# An antibody Fv against the methyltransferase MraW

A tryptophan sits in a short loop between two helices of the bacterial S-adenosyl-methyltransferase MraW, on a surface rich in glutamate, arginine and lysine. This is the site where the antibody Fv is modelled to bind. All structures and outcomes here are computed, so they are plausible predictions that no measurement has checked.

Target sequence: MFPERGFSYHHDAQLDMRMDQTQSLSAYEVVNEWSFESLVRIFHRYGEEKFSKQIARRIEQNREQQPINTTLELVDIIKEGIPAKARRKGGHPAKRIFQAIRIAVNDELSAFEDSLEQAIELVKVDGRISVITFHSLEDRLCKQMFQEYEKGPEVPRGLPVIPEAYTPKLKRVNRKPIIATEDDLEINNRARSAKLRVAEILK

Starting design: VH: QVQLVQSGAEVKKPGASVKVSCKAFGYTFTDYDIHWVRQAPGQGLEWVGWIVPDSGNTRYAQKFQGRVTMTRDTSISTAYMELSRLRSDDTAVYYCARSNDDLEGAFDSWGQGTMVTVSS VL: DIQMTQSPSSVSASVGDRVTIACQASQYIFKDLNWYQQRPGKAPQLLIYAANNLHSGVPSRFSGSGSGTDFTLTINSLQPEDFATYYCQQLLRASRTFGGGTKLEIK

Predicted starting complex, target first:
Amino acid sequence: MFPERGFSYHHDAQLDMRMDQTQSLSAYEVVNEWSFESLVRIFHRYGEEKFSKQIARRIEQNREQQPINTTLELVDIIKEGIPAKARRKGGHPAKRIFQAIRIAVNDELSAFEDSLEQAIELVKVDGRISVITFHSLEDRLCKQMFQEYEKGPEVPRGLPVIPEAYTPKLKRVNRKPIIATEDDLEINNRARSAKLRVAEILK
Amino acid sequence: QVQLVQSGAEVKKPGASVKVSCKAFGYTFTDYDIHWVRQAPGQGLEWVGWIVPDSGNTRYAQKFQGRVTMTRDTSISTAYMELSRLRSDDTAVYYCARSNDDLEGAFDSWGQGTMVTVSS
Amino acid sequence: DIQMTQSPSSVSASVGDRVTIACQASQYIFKDLNWYQQRPGKAPQLLIYAANNLHSGVPSRFSGSGSGTDFTLTINSLQPEDFATYYCQQLLRASRTFGGGTKLEIK
């Protein structure tokens, strides 16, 4: 993991946020090139930000004078868009905006969900799906999807035998996430947030 | 009712400049961005740029950078587009349009268009 | 900038026909796509915003669909007033771009 890639609003870094560094979309492009309306939408939908329009307008005003280059520059601009009373009441004022930008840059939720859904459908009976996530949102979504397929469809009351359609699609191999092991030969230093979940296909 | 009314047709020689006006009616001028779009005869729509009337901030399509200047006068609710060093391929109808962020940034009102003809 | 490719460039159809017009973005644009109708000699008018939302007053025979890079405009049961040119527009970036247009002509 390369900590200088703008994932933290506590440390100054270039606006990047890419998990896949071969992709063209970065936080810099989102912040400096996306329309006001697109910024408002992701701040609201992905960040649940109350002051989405005010923050997006401040970003627009500043970037048209000089491009916004670093995470702390962006933090200062975000603060301008939030009333002082609101800043004192919550956590870090940039948290929701950075989350929204990261989700947009990486298409974290929809691409992950689609890929996992396809894996569950395609893996053979007795096969296993191993999922490594690096963000709490992805881990939560993975947990939710495994739980849903482990539960299966709601069974109509009064059936004497449970039809095959109502039996679980999978079972979880581990109910708690596994932290990355010391013997992982891949990039272990980026594994601080890594969580492993495994499920086994039943049908 | 929301309306954008543009200045009249212009005939110019190559190398000249033209300034088209767009006056807004029926809404608070500074609440909505103004875009400029042109259409050469028989051709499609081409985005020229945009101005934020409140701040005066602008962004231009790369093709027009250095030749276009967009301004506004908020006291009379009017936006302007000036295109300099005109060429024959600048012959087009020039539209102003406002973008509405409640409609996800769609251009919900358009001016009637201003024909600019560049001929020697 | 994001390039928008419309197809076909023109289509001939009769009143009552169903027509589908395609628009493809050069990169992923979510649902940041608008459709405009331009009748001959008139300014464009907003038809659909955010890929699939009909603007106020637009007849229900118009519909939009798609996300990402591939979008369609569908007109069910063409009426005489629908013979016009149709443009898609991306707005993911501050610098807007339009598709090349699709001219819908009476057969």

Binder residues are marked heavy or light, and numbering runs sequentially along each chain rather than by an antibody scheme.

## Heavy CDR-H2 and light CDR-L2

Trial 1 mutates heavy Arg59 to Asn. The arginine forms salt bridges with target Glu33 and Glu64, hydrogen-bonds to the backbone of Asn32, and lies near the like charge of Arg63. The mutation is predicted to reduce affinity. The variant has no reliable bound structure, but a short, neutral amide probably cannot replace a cation that reaches both glutamates.

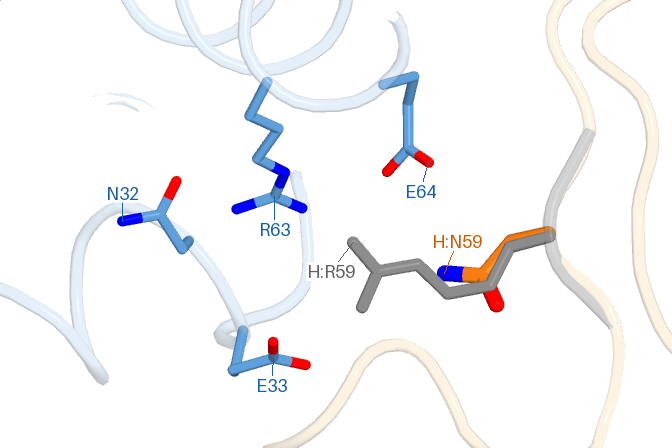
Heavy Arg59 to Asn is overlaid on the earlier pose, with the old side chain gray, the new one orange, and target Asn32, Glu33, Arg63 and Glu64 blue. Throughout, dashed lines are the polar contacts of just the one model drawn; the text goes by what most predictions agree on, which may be fewer bonds.

Trial 2 changes light Asn53, which has no stable contact with the target, to Lys. With this mutation applied, binding is presumably enhanced, and the variant becomes the running best. The lysine finds no lasting partner either, but light Tyr28 now rests against target Asp114, and light Ser67 hydrogen-bonds to the same residue. Any benefit therefore seems indirect.

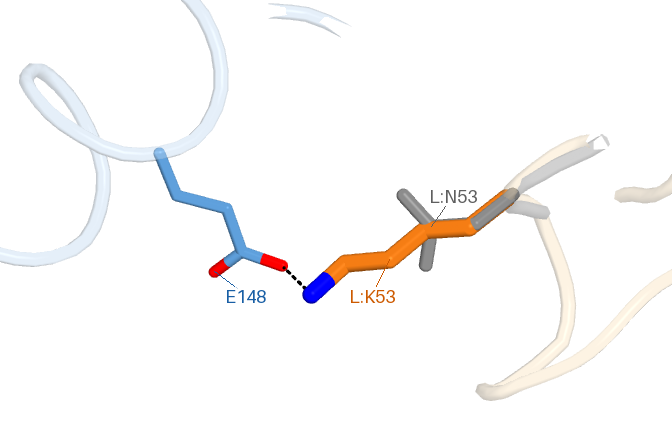
Light Asn53 to Lys is shown near target Glu148, with the old binder overlaid on the new pose.

## Heavy CDR-H3 and CDR-H1 against the helices

Trial 3 mutates heavy Gly105, which only grazes target Glu37, to Asp. Predicted binding is far worse than that of the running best. No dependable pose emerges. A carboxylate beside Glu37 may be repelled, or there may simply be no room for a side chain.

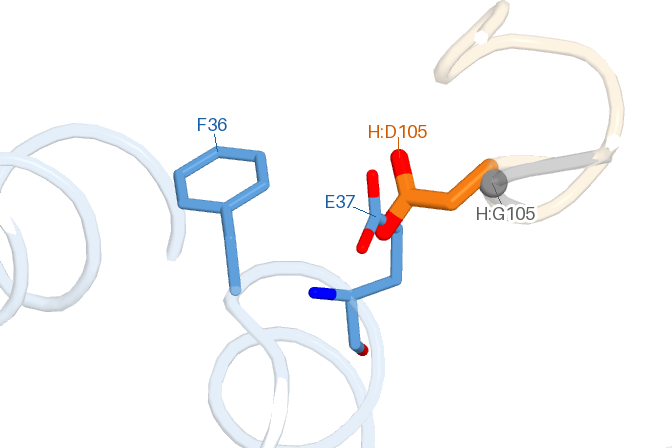
Heavy Gly105 to Asp is overlaid on the earlier pose beside target Phe36 and Glu37.

Trial 4 changes heavy Asp101 to Leu. In the running best, the aspartate forms a salt bridge with target Lys53. The variant likely wins on predicted binding by a wide margin and is carried forward. Leucine nestles against target Phe36, Glu37, Val40 and Lys53. Elsewhere, heavy Asn57 loses its hydrogen bond to target Gln65, light Tyr28 leaves target Asp114, and heavy Asp33 comes near the like charge of target Glu37. Covering a nonpolar patch, made of a ring, a valine and the carbon stems of charged residues, appears to outweigh these costs and the lost ion pair.

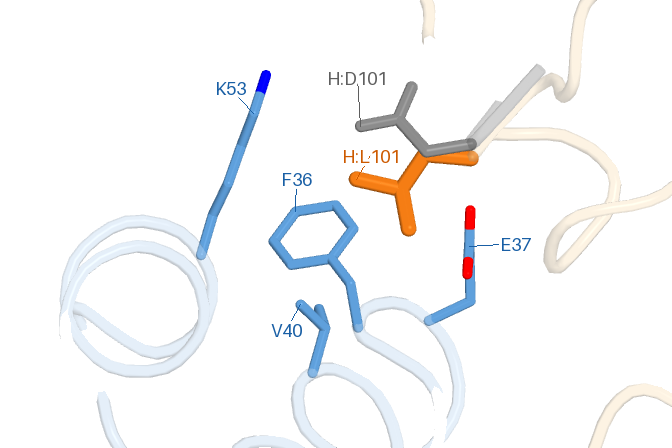
Heavy Asp101 to Leu is shown with target Phe36, Glu37, Val40 and Lys53.

Trial 5 mutates heavy Asp33 to Asn. The aspartate pairs with target Arg57 while lying close to the negative charges of Glu37 and Glu60. In the modelled complex, this is a strongly affinity-reducing change. Asparagine makes only glancing contact with target Arg57 and Glu60. Since the shape hardly changes, the salt bridge seems to be worth much more than relief from the neighbouring acids.

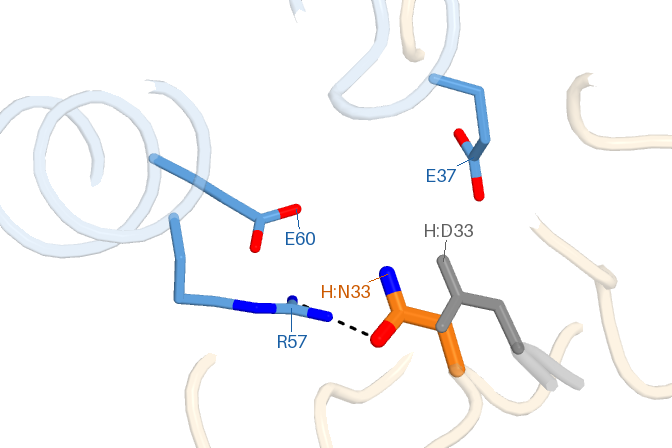
Heavy Asp33 to Asn is shown with target Glu37, Arg57 and Glu60.

## The light-chain loops and neighbouring CDR-H3

Trial 6 changes light Arg93 to Lys. The arginine lies along target Glu29 and Glu33, forming a salt bridge with the former. With lysine in place, binding is expected to be maintained, and the running best keeps arginine. Lysine pairs with both glutamates, while heavy Arg59 loses its bridge to target Glu33, so the gain and loss may cancel.

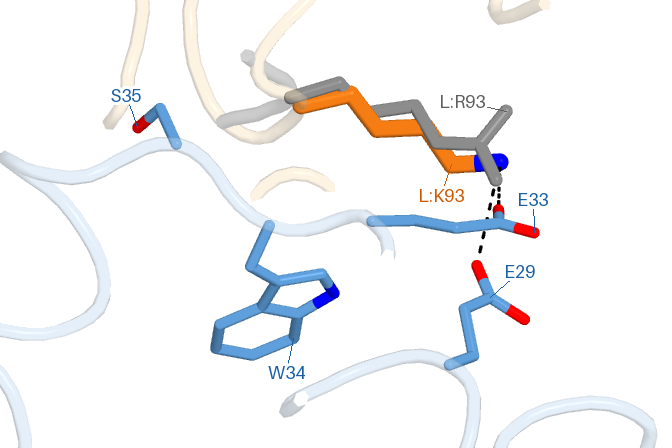
Light Arg93 to Lys is shown with target Glu29, Glu33, Trp34 and Ser35.

Trial 7 mutates light Asn52, in faint contact with target Glu117 and Tyr149, to Thr. Computed binding is on par with that of the running best, which stays unchanged. Threonine just brushes target Glu121. Trading one marginal contact for another apparently matters little.

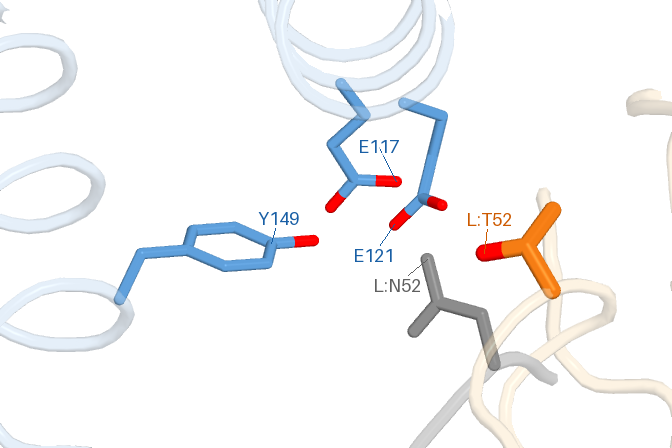
Light Asn52 to Thr is shown with target Glu117, Glu121 and Tyr149.

Trial 8 changes heavy Glu104, which only skims target Glu37 and Arg41, to Asn. Against the running best, the mutation is predicted to tie on binding, and it is not kept. Asparagine skims the same residues, and light Lys53 now sits near the like charge of target Arg45. In this background, the glutamate seems to have no strong interaction to lose.

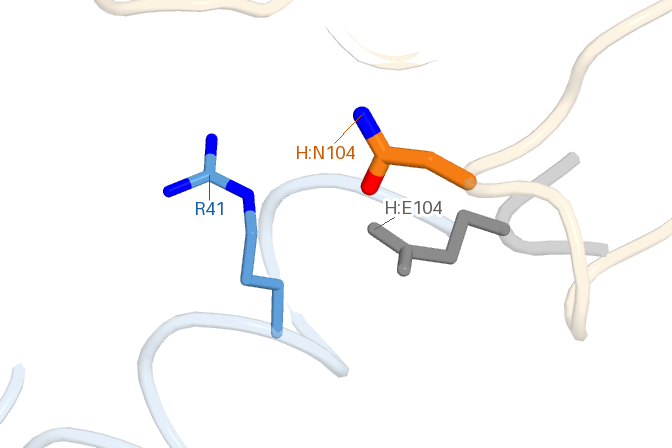
Heavy Glu104 to Asn is shown with target Arg41.

Trial 9 mutates light Leu92 to Trp. The leucine rests on target Trp34, and its backbone hydrogen-bonds to target Ser35 and Ser38. The variant is predicted to reduce affinity sharply. It cannot be placed on the target with confidence, so its contacts are unknown. The bulky indole plausibly crowds the target's tryptophan and pulls the backbone hydrogen bonds out of alignment.

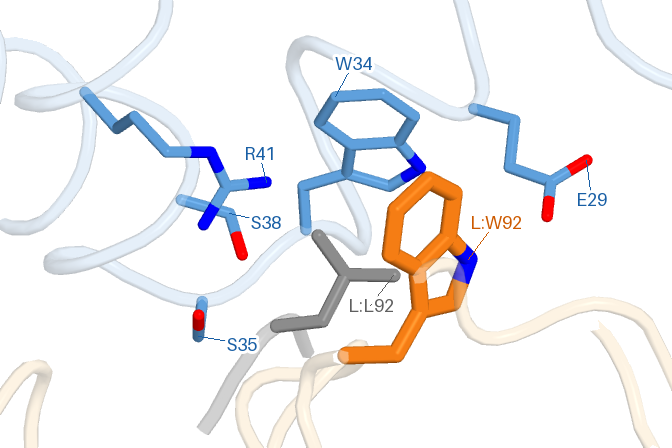
Light Leu92 to Trp is overlaid on the earlier pose with target Glu29, Trp34, Ser35, Ser38 and Arg41.

Trial 10 changes light Leu54, which scarcely reaches target Pro153 and Ala165, to Ile. With this applied, modelled binding is maintained, and leucine stays in the running best. Isoleucine has no persistent target contact, consistent with a conservative swap at the fringe of the site.

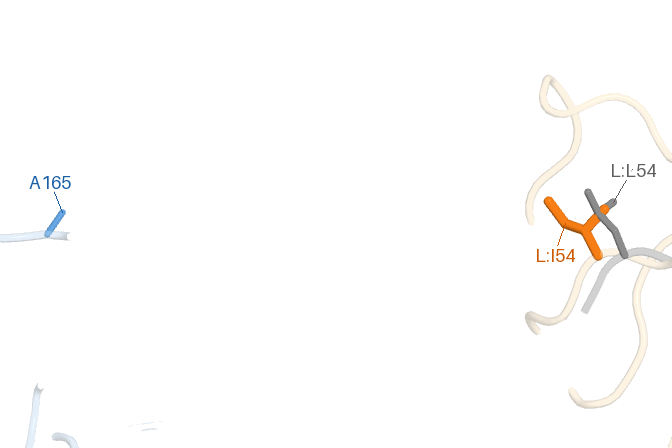
Light Leu54 to Ile is shown with target Ala165.

## Around the target's tryptophan loop

Trial 11 mutates light Leu91 to Ser. The leucine meets the target through its backbone, which hydrogen-bonds to Ser35 and Ser38. Predicted binding is better than that of the running best, so the mutation is carried forward. Serine keeps the same backbone bonds. Nearby, heavy Glu104 gains a salt bridge with target Arg41, while light Asp32 loses its hydrogen bond to target Ser38. The smaller side chain may let the adjacent loops settle differently, though its own contacts do not explain the gain.

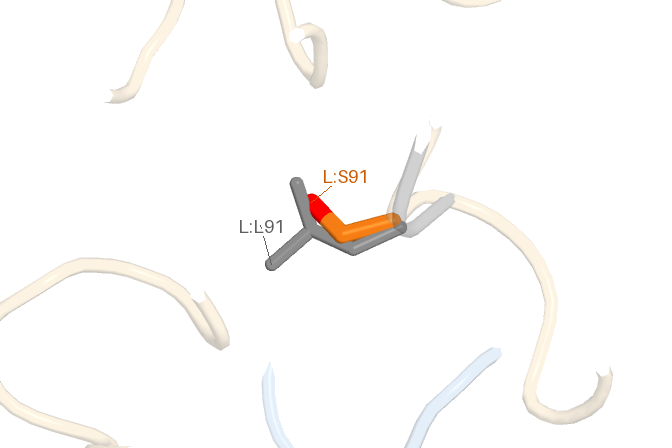
Light Leu91 to Ser is shown with no target residue near enough to draw.

Trial 12 changes heavy Arg59 to Glu. The arginine still bridges target Glu33 and Glu64 and bonds to the backbone of Asn32, with Arg63 close by. Against the running best, the variant likely loses on computed binding. Glutamate pairs with target Arg63 but gives up the arginine's other contacts. Heavy Asn57 gains contacts with target Glu60 and Glu64, while heavy Trp50 comes away from Glu64. Together with the asparagine variant, this suggests that the position needs a long, positive side chain.

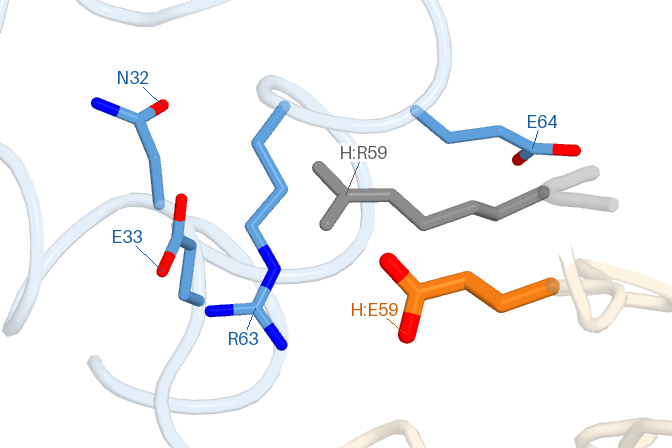
Heavy Arg59 to Glu is shown with target Asn32, Glu33, Arg63 and Glu64.

Trial 13 mutates heavy Gly105, still in slight contact with target Glu37, to His. The change is predicted to lower affinity greatly, and it yields no trustworthy pose. Because a mostly neutral histidine fails as aspartate does, charge alone is an unlikely cause. Tight space, or a backbone shape that favors glycine, would fit both results.

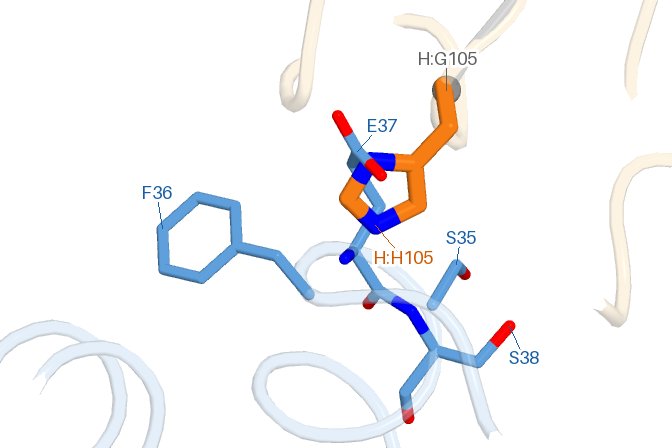
Heavy Gly105 to His is overlaid on the earlier pose with target Ser35, Phe36, Glu37 and Ser38.

Trial 14 changes light Arg93 to Phe. The arginine lies against target Glu29 and Glu33 and pairs with Glu29. With the mutation applied, binding is predicted to hold level, and the running best is unchanged. The ring lies against both glutamates and also reaches target Trp34, so added packing may make up for the missing salt bridge.

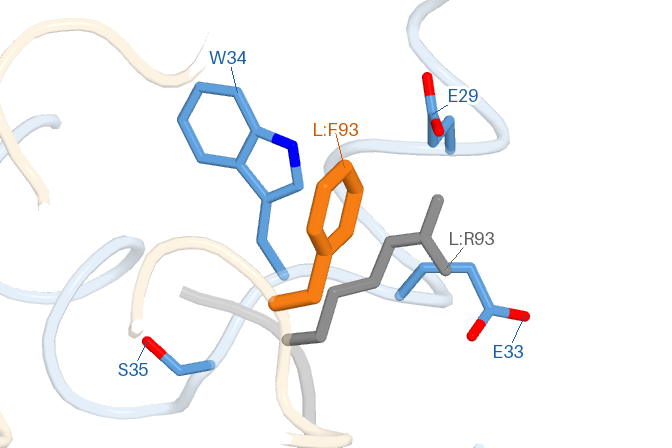
Light Arg93 to Phe is shown with target Glu29, Glu33, Trp34 and Ser35.

## The whole interface

The best design of the series is the variant from trial 11, which carries light Asn53 to Lys, heavy Asp101 to Leu and light Leu91 to Ser. It is predicted to bind far better than the start, with a confidently modelled interface.

Final design: VH: QVQLVQSGAEVKKPGASVKVSCKAFGYTFTDYDIHWVRQAPGQGLEWVGWIVPDSGNTRYAQKFQGRVTMTRDTSISTAYMELSRLRSDDTAVYYCARSNLDLEGAFDSWGQGTMVTVSS VL: DIQMTQSPSSVSASVGDRVTIACQASQYIFKDLNWYQQRPGKAPQLLIYAANKLHSGVPSRFSGSGSGTDFTLTINSLQPEDFATYYCQQSLRASRTFGGGTKLEIK

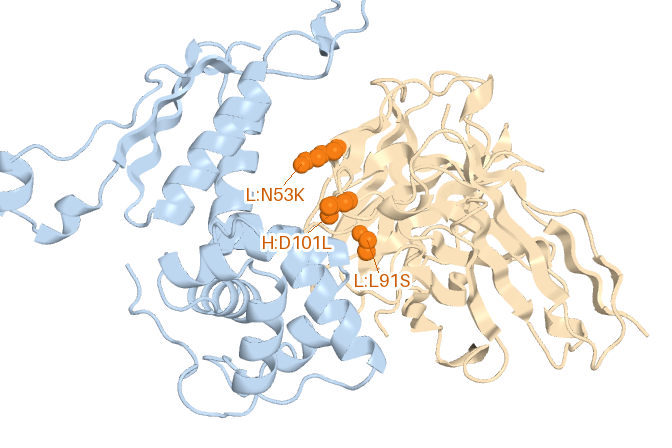
The whole final complex is shown with the target pale blue, the binder pale orange, and side chains that differ from the start as orange spheres.

The predictions favor a binder that covers the nonpolar patch at target Phe36 and Val40 with a hydrophobic side chain, here heavy Leu101, and matches the charges around it. That means an acid at heavy 33 for target Arg57 and an arginine at heavy 59 for target Glu33 and Glu64. They also favor light Leu92 against target Trp34, with the CDR-L3 backbone bonded to target Ser35 and Ser38. Light Asp32 and Arg96 pair with target Arg41 and Glu37 respectively, but no trial tests them.

Serine at light 91 and lysine at light 53 are favored, apparently through indirect effects. Light 93 accepts arginine, lysine or phenylalanine, and light 52 and 54 tolerate the mild swaps tried. Heavy 104 tolerates asparagine, though that is tested only before its salt bridge forms. The changes to avoid, by these predictions, are neutralizing heavy Asp33, removing or reversing the charge of heavy Arg59, enlarging light Leu92 to tryptophan, and adding bulk at heavy Gly105.